The starting design is a nanobody modelled against an OmpH family outer membrane protein from Hymenobacter, where it lies along a mostly helical stretch near the C-terminus.

Target sequence: MKNTLYSLLLVGAFFSTSVLATAATNDTPAVAARAKTLTRQIADKTRLSEGQYVKVKQLNLRMLSEVENVKKQLAADPAALDQRLAEVQDHYEWDLAAILWPRQMAVYSEAKASMTALNIR

Starting nanobody: EVQLVESGGGVVQPGGSLRLSCAASGFTLSSYRMYWYRQAAGIERELIATIKPDGSLRYVDSVKGRFTISRDNSENTMYLQMNSLRAEDTGLYYCARSDSTNRYRLYWGQGTLVTVSS

Here is the predicted structure of the unmutated complex.
Amino acid sequence: MKNTLYSLLLVGAFFSTSVLATAATNDTPAVAARAKTLTRQIADKTRLSEGQYVKVKQLNLRMLSEVENVKKQLAADPAALDQRLAEVQDHYEWDLAAILWPRQMAVYSEAKASMTALNIR
Amino acid sequence: EVQLVESGGGVVQPGGSLRLSCAASGFTLSSYRMYWYRQAAGIERELIATIKPDGSLRYVDSVKGRFTISRDNSENTMYLQMNSLRAEDTGLYYCARSDSTNRYRLYWGQGTLVTVSS
Repeated sequence: MKNTLYSLLLVGAFFSTSVLATAATNDTPAVAARAKTLTRQIADKTRLSEGQYVKVKQLNLRMLSEVENVKKQLAADPAALDQRLAEVQDHYEWDLAAILWPRQMAVYSEAKASMTALNIR
Repeated sequence: EVQLVESGGGVVQPGGSLRLSCAASGFTLSSYRMYWYRQAAGIERELIATIKPDGSLRYVDSVKGRFTISRDNSENTMYLQMNSLRAEDTGLYYCARSDSTNRYRLYWGQGTLVTVSS
């Protein structure tokens, strides 16, 4: 498994040194199924191209895996958990905005409250 | 009325530098998320950088280390310093401001053209 120095993860090579050791991937069947559902919810609203779909699916899997890791690591500290989940969401939306076109990203932002698979709290 | 006017584009050789300006009127620039986007011929606008009200910055990987976003609040102006320019940086450069209710619904300027050619 890997490690990521710059565990912002999100896109690109995450083998650089940041906070490494880095987080293990939490890649359970439930996380994978939720990533698939979220990707379909986004695609339904924003009309992703095939290339965008692949990138968004990978991004969603990584984001949801990180959410599960953070929930396990910070289960006893609600304030730290809330802060870290907010950071995960902010980084996710930056990376998503780099994949989607501006028009698609505006649609995502208006529709995201209805995307049940995106509710990470 | 919200207005954004980009300037500073031009023709430059590979390896060269340009500094773009985005003059804002009708709002206080430092109160909003501001963005730089670019558009090559035949493709959609792509995000390249942002500055948040708190001053925090982000860049896409293709420009990290080469481009620097900054602002001057007394002039209500945002800048993009572009160094080590490459042919693939050619395009129309837009600044954009977020909307207060949907930060991804953007108010756009008219764009300034950057051409990198040898």

Structures and binding changes alike come from a model's assessment of each variant's interface, and none is measured. Residues are numbered sequentially along each chain, without an antibody numbering scheme.

The nanobody's three binding loops converge on the target's Asp90, which forms salt bridges with Arg33 in CDR1, Lys52 and Arg58 in CDR2, and Arg103 in CDR3. Further along CDR3, Tyr104 rests against the target's Glu93, Met105 and Ser109. The framework takes part too: Leu47 meets the target's Trp94 and Ala97, while Tyr37 and Trp108 meet its Pro102.

Each design below makes one or two swaps in the incumbent, the best nanobody so far.

## Design 1: Y104I

What happens when a branched aliphatic side chain replaces this CDR3 tyrosine?

Result: Y104I is predicted to impair binding severely. Tyr104 hydrogen bonds to the target's Glu93 and lies against Glu93, Met105 and Ser109. With isoleucine, the model cannot place the nanobody reliably, perhaps because both the broad ring and its hydroxyl are gone.

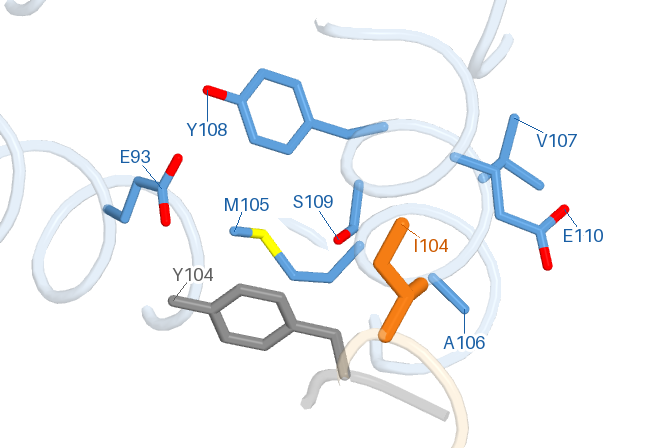
Y104I overlaid on the earlier pose, with the old side chain in gray, the new one in orange, and target residues including Glu93, Met105 and Ser109 in blue. Throughout, dashed lines are the polar contacts of just the one model drawn; the text goes by what most predictions agree on, which may be fewer bonds.

## Design 2: T101K/R105N

What if CDR3 gains a positive charge at 101 and gives one up at 105?

Result: T101K/R105N is computed to be favorable, and it becomes the incumbent. Position 101 makes no lasting target contact before or after, while Asn105 replaces arginine's salt bridge to the target's Glu110 with a hydrogen bond.

Elsewhere, framework Arg45 now meets the target's Pro102, and the binder's Tyr104 leaves the target's Glu93 and Ser109 and picks up Ala97. The benefit may come from this resettling, though neither swap can be credited alone.

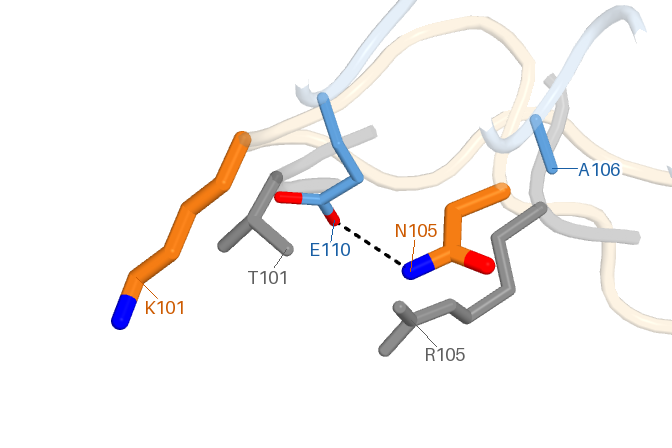
T101K/R105N, shown with the target's Ala106 and Glu110.

## Design 3: Y104V

How does valine fare at 104 in the new incumbent?

Result: Y104V is computed to be strongly unfavorable. Tyr104 in the incumbent spans the target's Ala97 and Met105, whereas the variant has no dependable pose. Valine is hydrophobic, but probably too short to cover that patch.

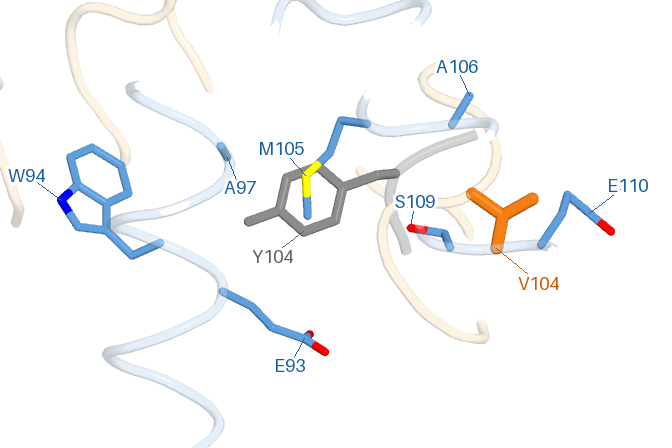
Y104V among target residues including Glu93, Ala97 and Met105.

## Design 4: R58D/Y104N

What comes of reversing a CDR2 charge while putting an amide at 104?

Result: R58D/Y104N is predicted to impair binding greatly. In the incumbent, Arg58 lies against the target's His91 and Trp94 and pairs with Asp95. Aspartate could be repelled there, and asparagine offers little to the target's Ala97 and Met105. The pose becomes uncertain, and the two effects cannot be separated.

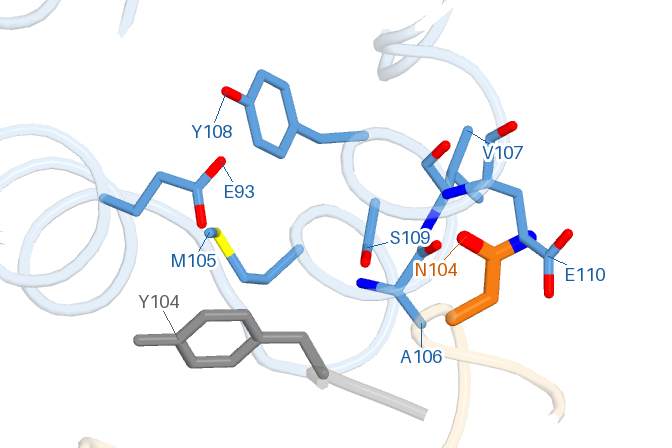
The Y104N swap overlaid on the incumbent's pose, near the target's Glu93, Met105 and Ser109.

## Design 5: M34L/K52S

How does a conservative CDR1 swap combine with a shorter side chain in CDR2?

Result: M34L/K52S is computed to be highly unfavorable. Ser52 loses lysine's salt bridge to the target's Asp90. The binder's Asn102 also loses a hydrogen bond to the target's Glu110, although Tyr104 gains contact with target Ser109. The missing charge is a plausible cause, but position 34, which has no stable target contact in either form, could act through the fold.

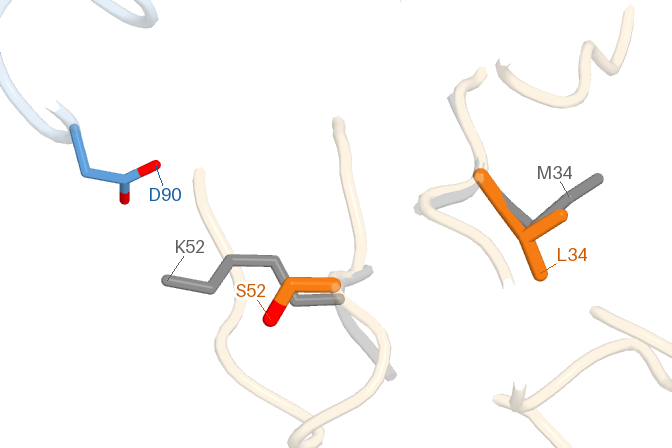
M34L/K52S, shown with the target's Asp90.

## Design 6: Y104S

Can serine, which has a hydroxyl but no ring, stand in for tyrosine?

Result: Y104S is predicted to impair binding sharply. The model no longer settles on a pose. A hydroxyl on so short a side chain seems no substitute for a ring resting on the target's Ala97 and Met105.

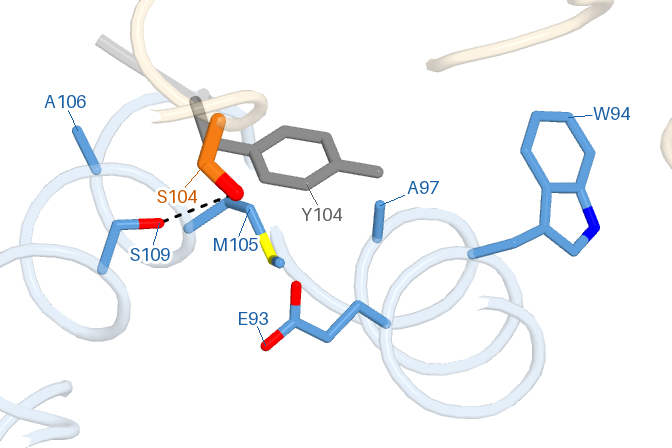
Y104S with nearby target residues, including Trp94, Ala97 and Met105.

## Design 7: R33G/Y104L

What about glycine in CDR1 together with leucine in CDR3?

Result: R33G/Y104L is computed to be very unfavorable. Glycine removes the side chain that pairs with the target's Asp90, and leucine lacks the flat face that tyrosine presents to the target's Ala97 and Met105. No reliable pose emerges, and either swap could contribute.

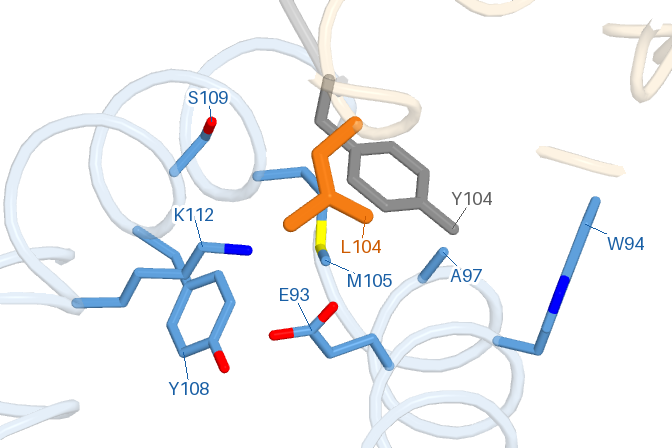
The Y104L swap beside the target's Glu93, Ala97 and Met105.

## Design 8: R103K/Y104M

What if two CDR3 neighbors change shape, one staying positive and the other largely nonpolar?

Result: R103K/Y104M is predicted to impair binding substantially. The binder's Arg103 bridges the target's Asp90 and Glu93, but Lys103 only grazes Ser109. Met104 keeps contact with the target's Met105 and adds packing and a backbone hydrogen bond with Ser109, while losing Ala97. The bond from binder Asn102 to target Glu110 also goes. Arginine's forked tip may suit two acids better than lysine's single amine, though this pair does not isolate that effect.

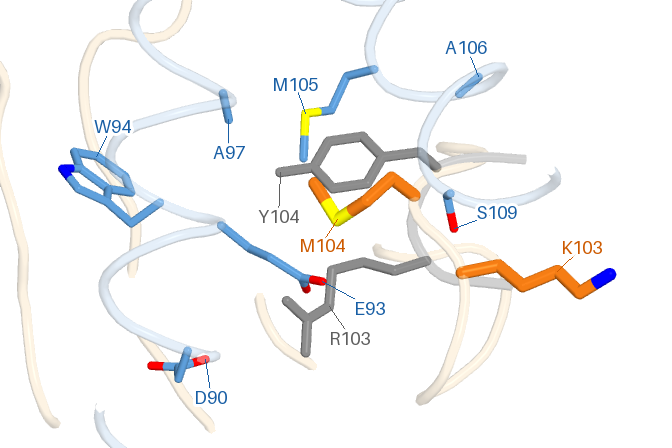
R103K/Y104M with target residues including Asp90, Glu93, Met105 and Ser109.

## Design 9: R58S

What does a small, neutral residue at CDR2 position 58 do by itself?

Result: R58S is computed to be strongly unfavorable, and the nanobody's placement becomes uncertain. Arginine appears to do two jobs here, laying its long side chain against the target's His91 and Trp94 and offering a charge to Asp95. Serine has neither the length nor the charge.

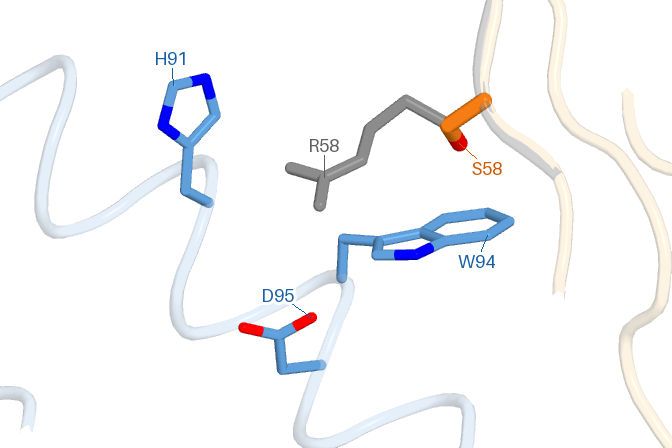
R58S overlaid on the incumbent's pose, with the target's His91, Trp94 and Asp95.

## Design 10: R58F/N102V

How does the interface respond to hydrophobic swaps in both CDR2 and CDR3?

Result: R58F/N102V is predicted to impair binding severely, leaving no trustworthy pose. Phenylalanine cannot form a salt bridge with the target's Asp95, and valine's side chain cannot reproduce Asn102's hydrogen bonds to the target's Ser109 and Glu110. Either loss may matter.

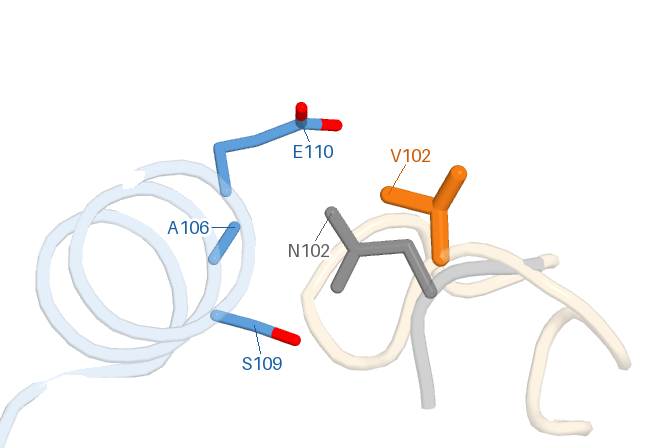
The N102V swap overlaid on the incumbent's pose, with the target's Ala106, Ser109 and Glu110.

## Design 11: R33Y

Does CDR1 need a charge at position 33?

Result: R33Y is computed to be roughly neutral, and the incumbent stays. The salt bridge to the target's Asp90 gives way to a glancing contact, while the binder's Tyr104 gains packing against the target's Glu93. Other positive side chains around Asp90 may make this particular bridge dispensable.

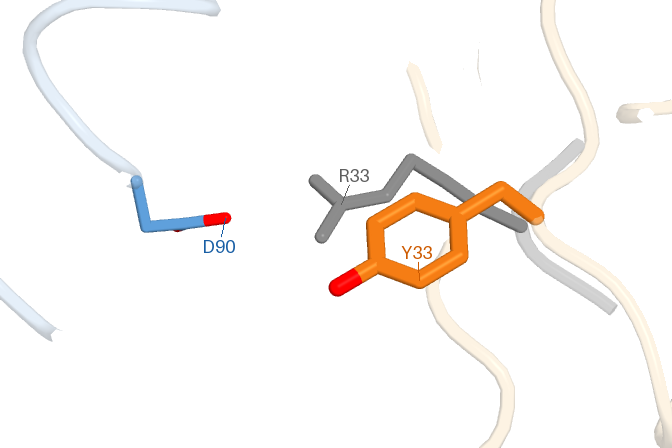
R33Y beside the target's Asp90.

## Design 12: K52P

What does proline do at position 52 in CDR2?

Result: K52P is predicted to impair binding. The target's Asp90 loses its bridges to both Lys52 and Arg33, and the binder's Arg58 switches to it from Asp95. In CDR3, Asn102 and Tyr104 gain contacts with the target's Ala106, but these adjustments apparently fall short of replacing the lost charge pairs.

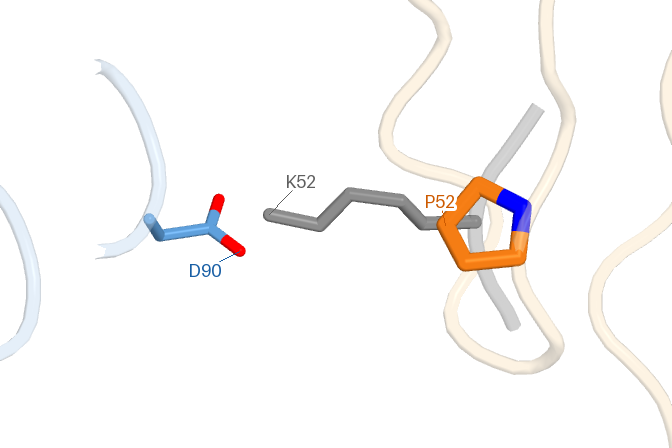
K52P, shown with the target's Asp90.

## Design 13: T50V

Does it matter if a CDR2 threonine trades its hydroxyl for a methyl group?

Result: T50V is predicted to leave binding about the same, and it is not kept. Both side chains rest on the target's Trp94, and the binder's Tyr104 adds contact with the target's Ser109. Their shared shape seems to count for more than the hydroxyl.

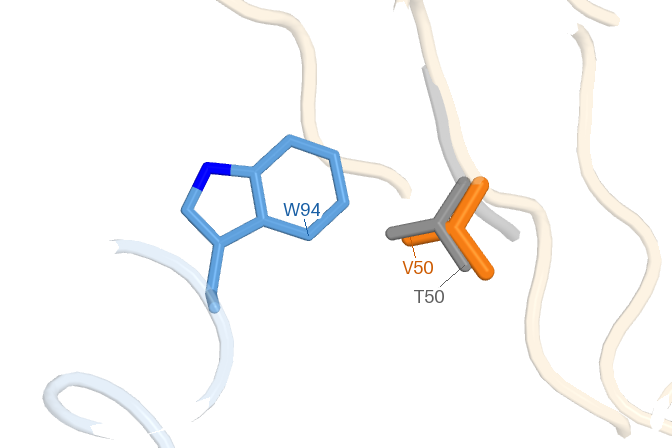
T50V against the target's Trp94.

## Design 14: R58Y/R103Y

Can tyrosines take over from arginines in CDR2 and CDR3?

Result: R58Y/R103Y is computed to be highly unfavorable, with no clear pose. Between them, the two arginines pair with the target's Asp90, Glu93 and Asp95. Tyrosines supply bulk without charge, which is probably a poor match for this acidic stretch.

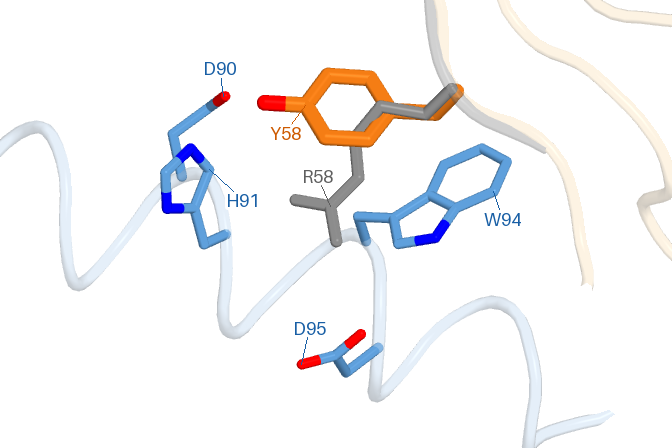
The R58Y swap overlaid on the incumbent's pose, with the target's Asp90, His91, Trp94 and Asp95.

## Design 15: N102P/N105K

What happens when CDR3's two asparagines become proline and lysine?

Result: N102P/N105K is predicted to impair binding greatly. The asparagines' hydrogen bonds to the target's Ser109 and Glu110 disappear: proline just brushes Ser109, and lysine finds no consistent partner. The binder's Arg103 leaves the target's Asp90 and Glu93 for Glu110. Its Tyr104 gains target Ala106, and its Arg45 loses target Pro102. This suggests a rearranged loop, which either swap might cause.

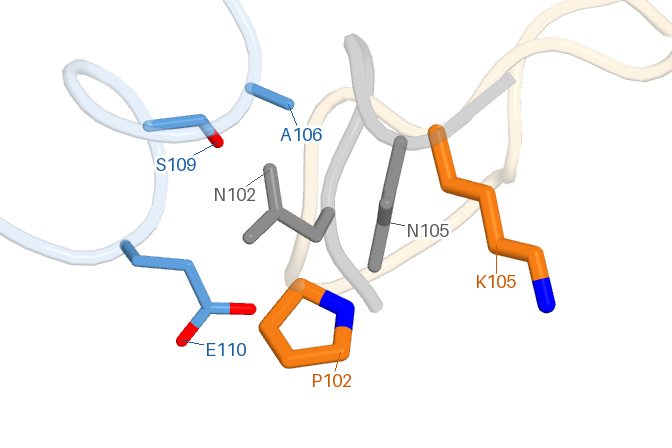
N102P/N105K with the target's Ala106, Ser109 and Glu110.

## Design 16: Y104W

How does a larger ring system fare at 104?

Result: Y104W is predicted to improve binding, and this design becomes the incumbent. Trp104 keeps tyrosine's contacts with the target's Ala97 and Met105, extends to Glu93 and Ser109, and hydrogen bonds to Glu93. An indole offers a wide, flat surface and an NH donor, which plausibly suits a nonpolar patch with an acidic edge. That reading also fits the losses with isoleucine, valine and serine.

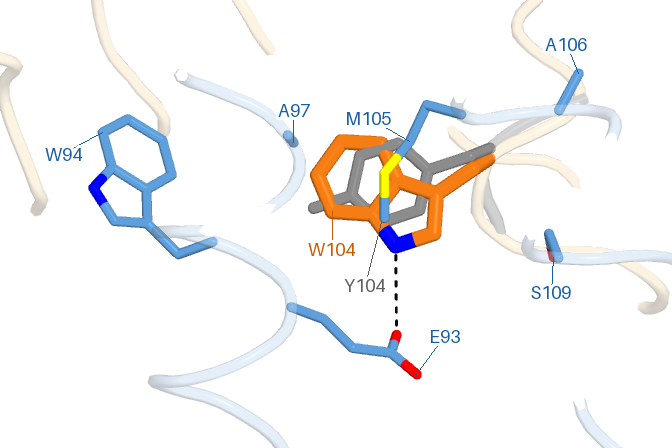
Y104W among target residues including Glu93, Ala97, Met105 and Ser109.

## Design 17: K52N

With tryptophan in place, can a neutral amide serve at position 52?

Result: K52N is computed to be unfavorable. Asn52 has no lasting target contact, so the salt bridge to Asp90 is lost. The binder's Trp104 gains contact with the target's Trp94, but that does not appear to compensate.

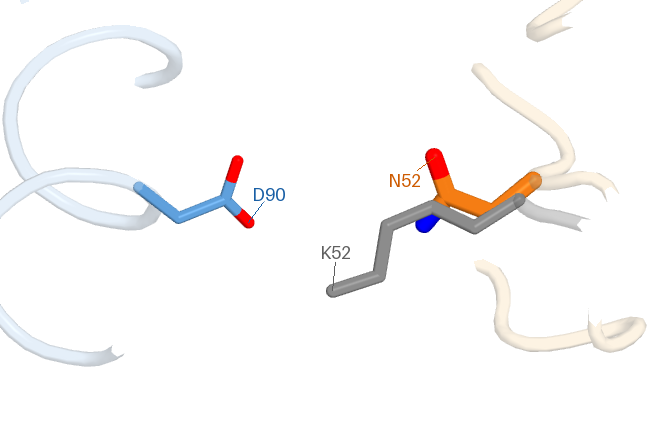
K52N, shown with the target's Asp90.

## The final design

The best of the series is design 16, which carries T101K/Y104W/R105N. Together these swaps are predicted to improve binding greatly over the start, and the interface is modelled with confidence.

Final nanobody: EVQLVESGGGVVQPGGSLRLSCAASGFTLSSYRMYWYRQAAGIERELIATIKPDGSLRYVDSVKGRFTISRDNSENTMYLQMNSLRAEDTGLYYCARSDSKNRWNLYWGQGTLVTVSS

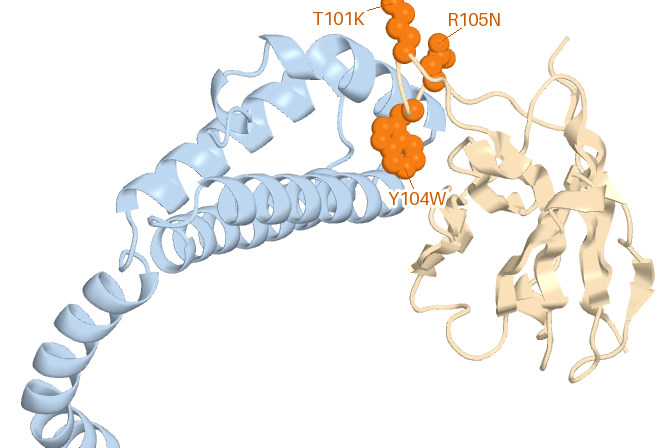
The final complex, with the target in pale blue, the binder in pale orange, and the side chains changed by T101K/Y104W/R105N as orange spheres.

## What this target wants

The predictions favor a large aromatic at binder position 104, with tryptophan the best of those tried, covering the target's Glu93, Ala97, Met105 and Ser109. They also favor long, positive side chains facing the target's acids: Lys52 at Asp90, and Arg58 across His91 and Trp94 to Asp95. The binder's Arg103, bridging Asp90 and Glu93, probably belongs in this group, though it is only changed alongside other swaps.

Near the target's Glu110, the preferred design has hydrogen-bonding asparagine at binder position 102 and another asparagine at 105, again on evidence from paired swaps. Its framework, never varied here, covers the target's Trp94 with Leu47 and Val60, and the target's Pro102 with Tyr37, Arg45 and Trp108.

There is some freedom at binder positions 33 and 50, which tolerate tyrosine and valine respectively. The predictions argue against small or aliphatic residues at 104, and against giving up the reach and positive charge at 52 and 58.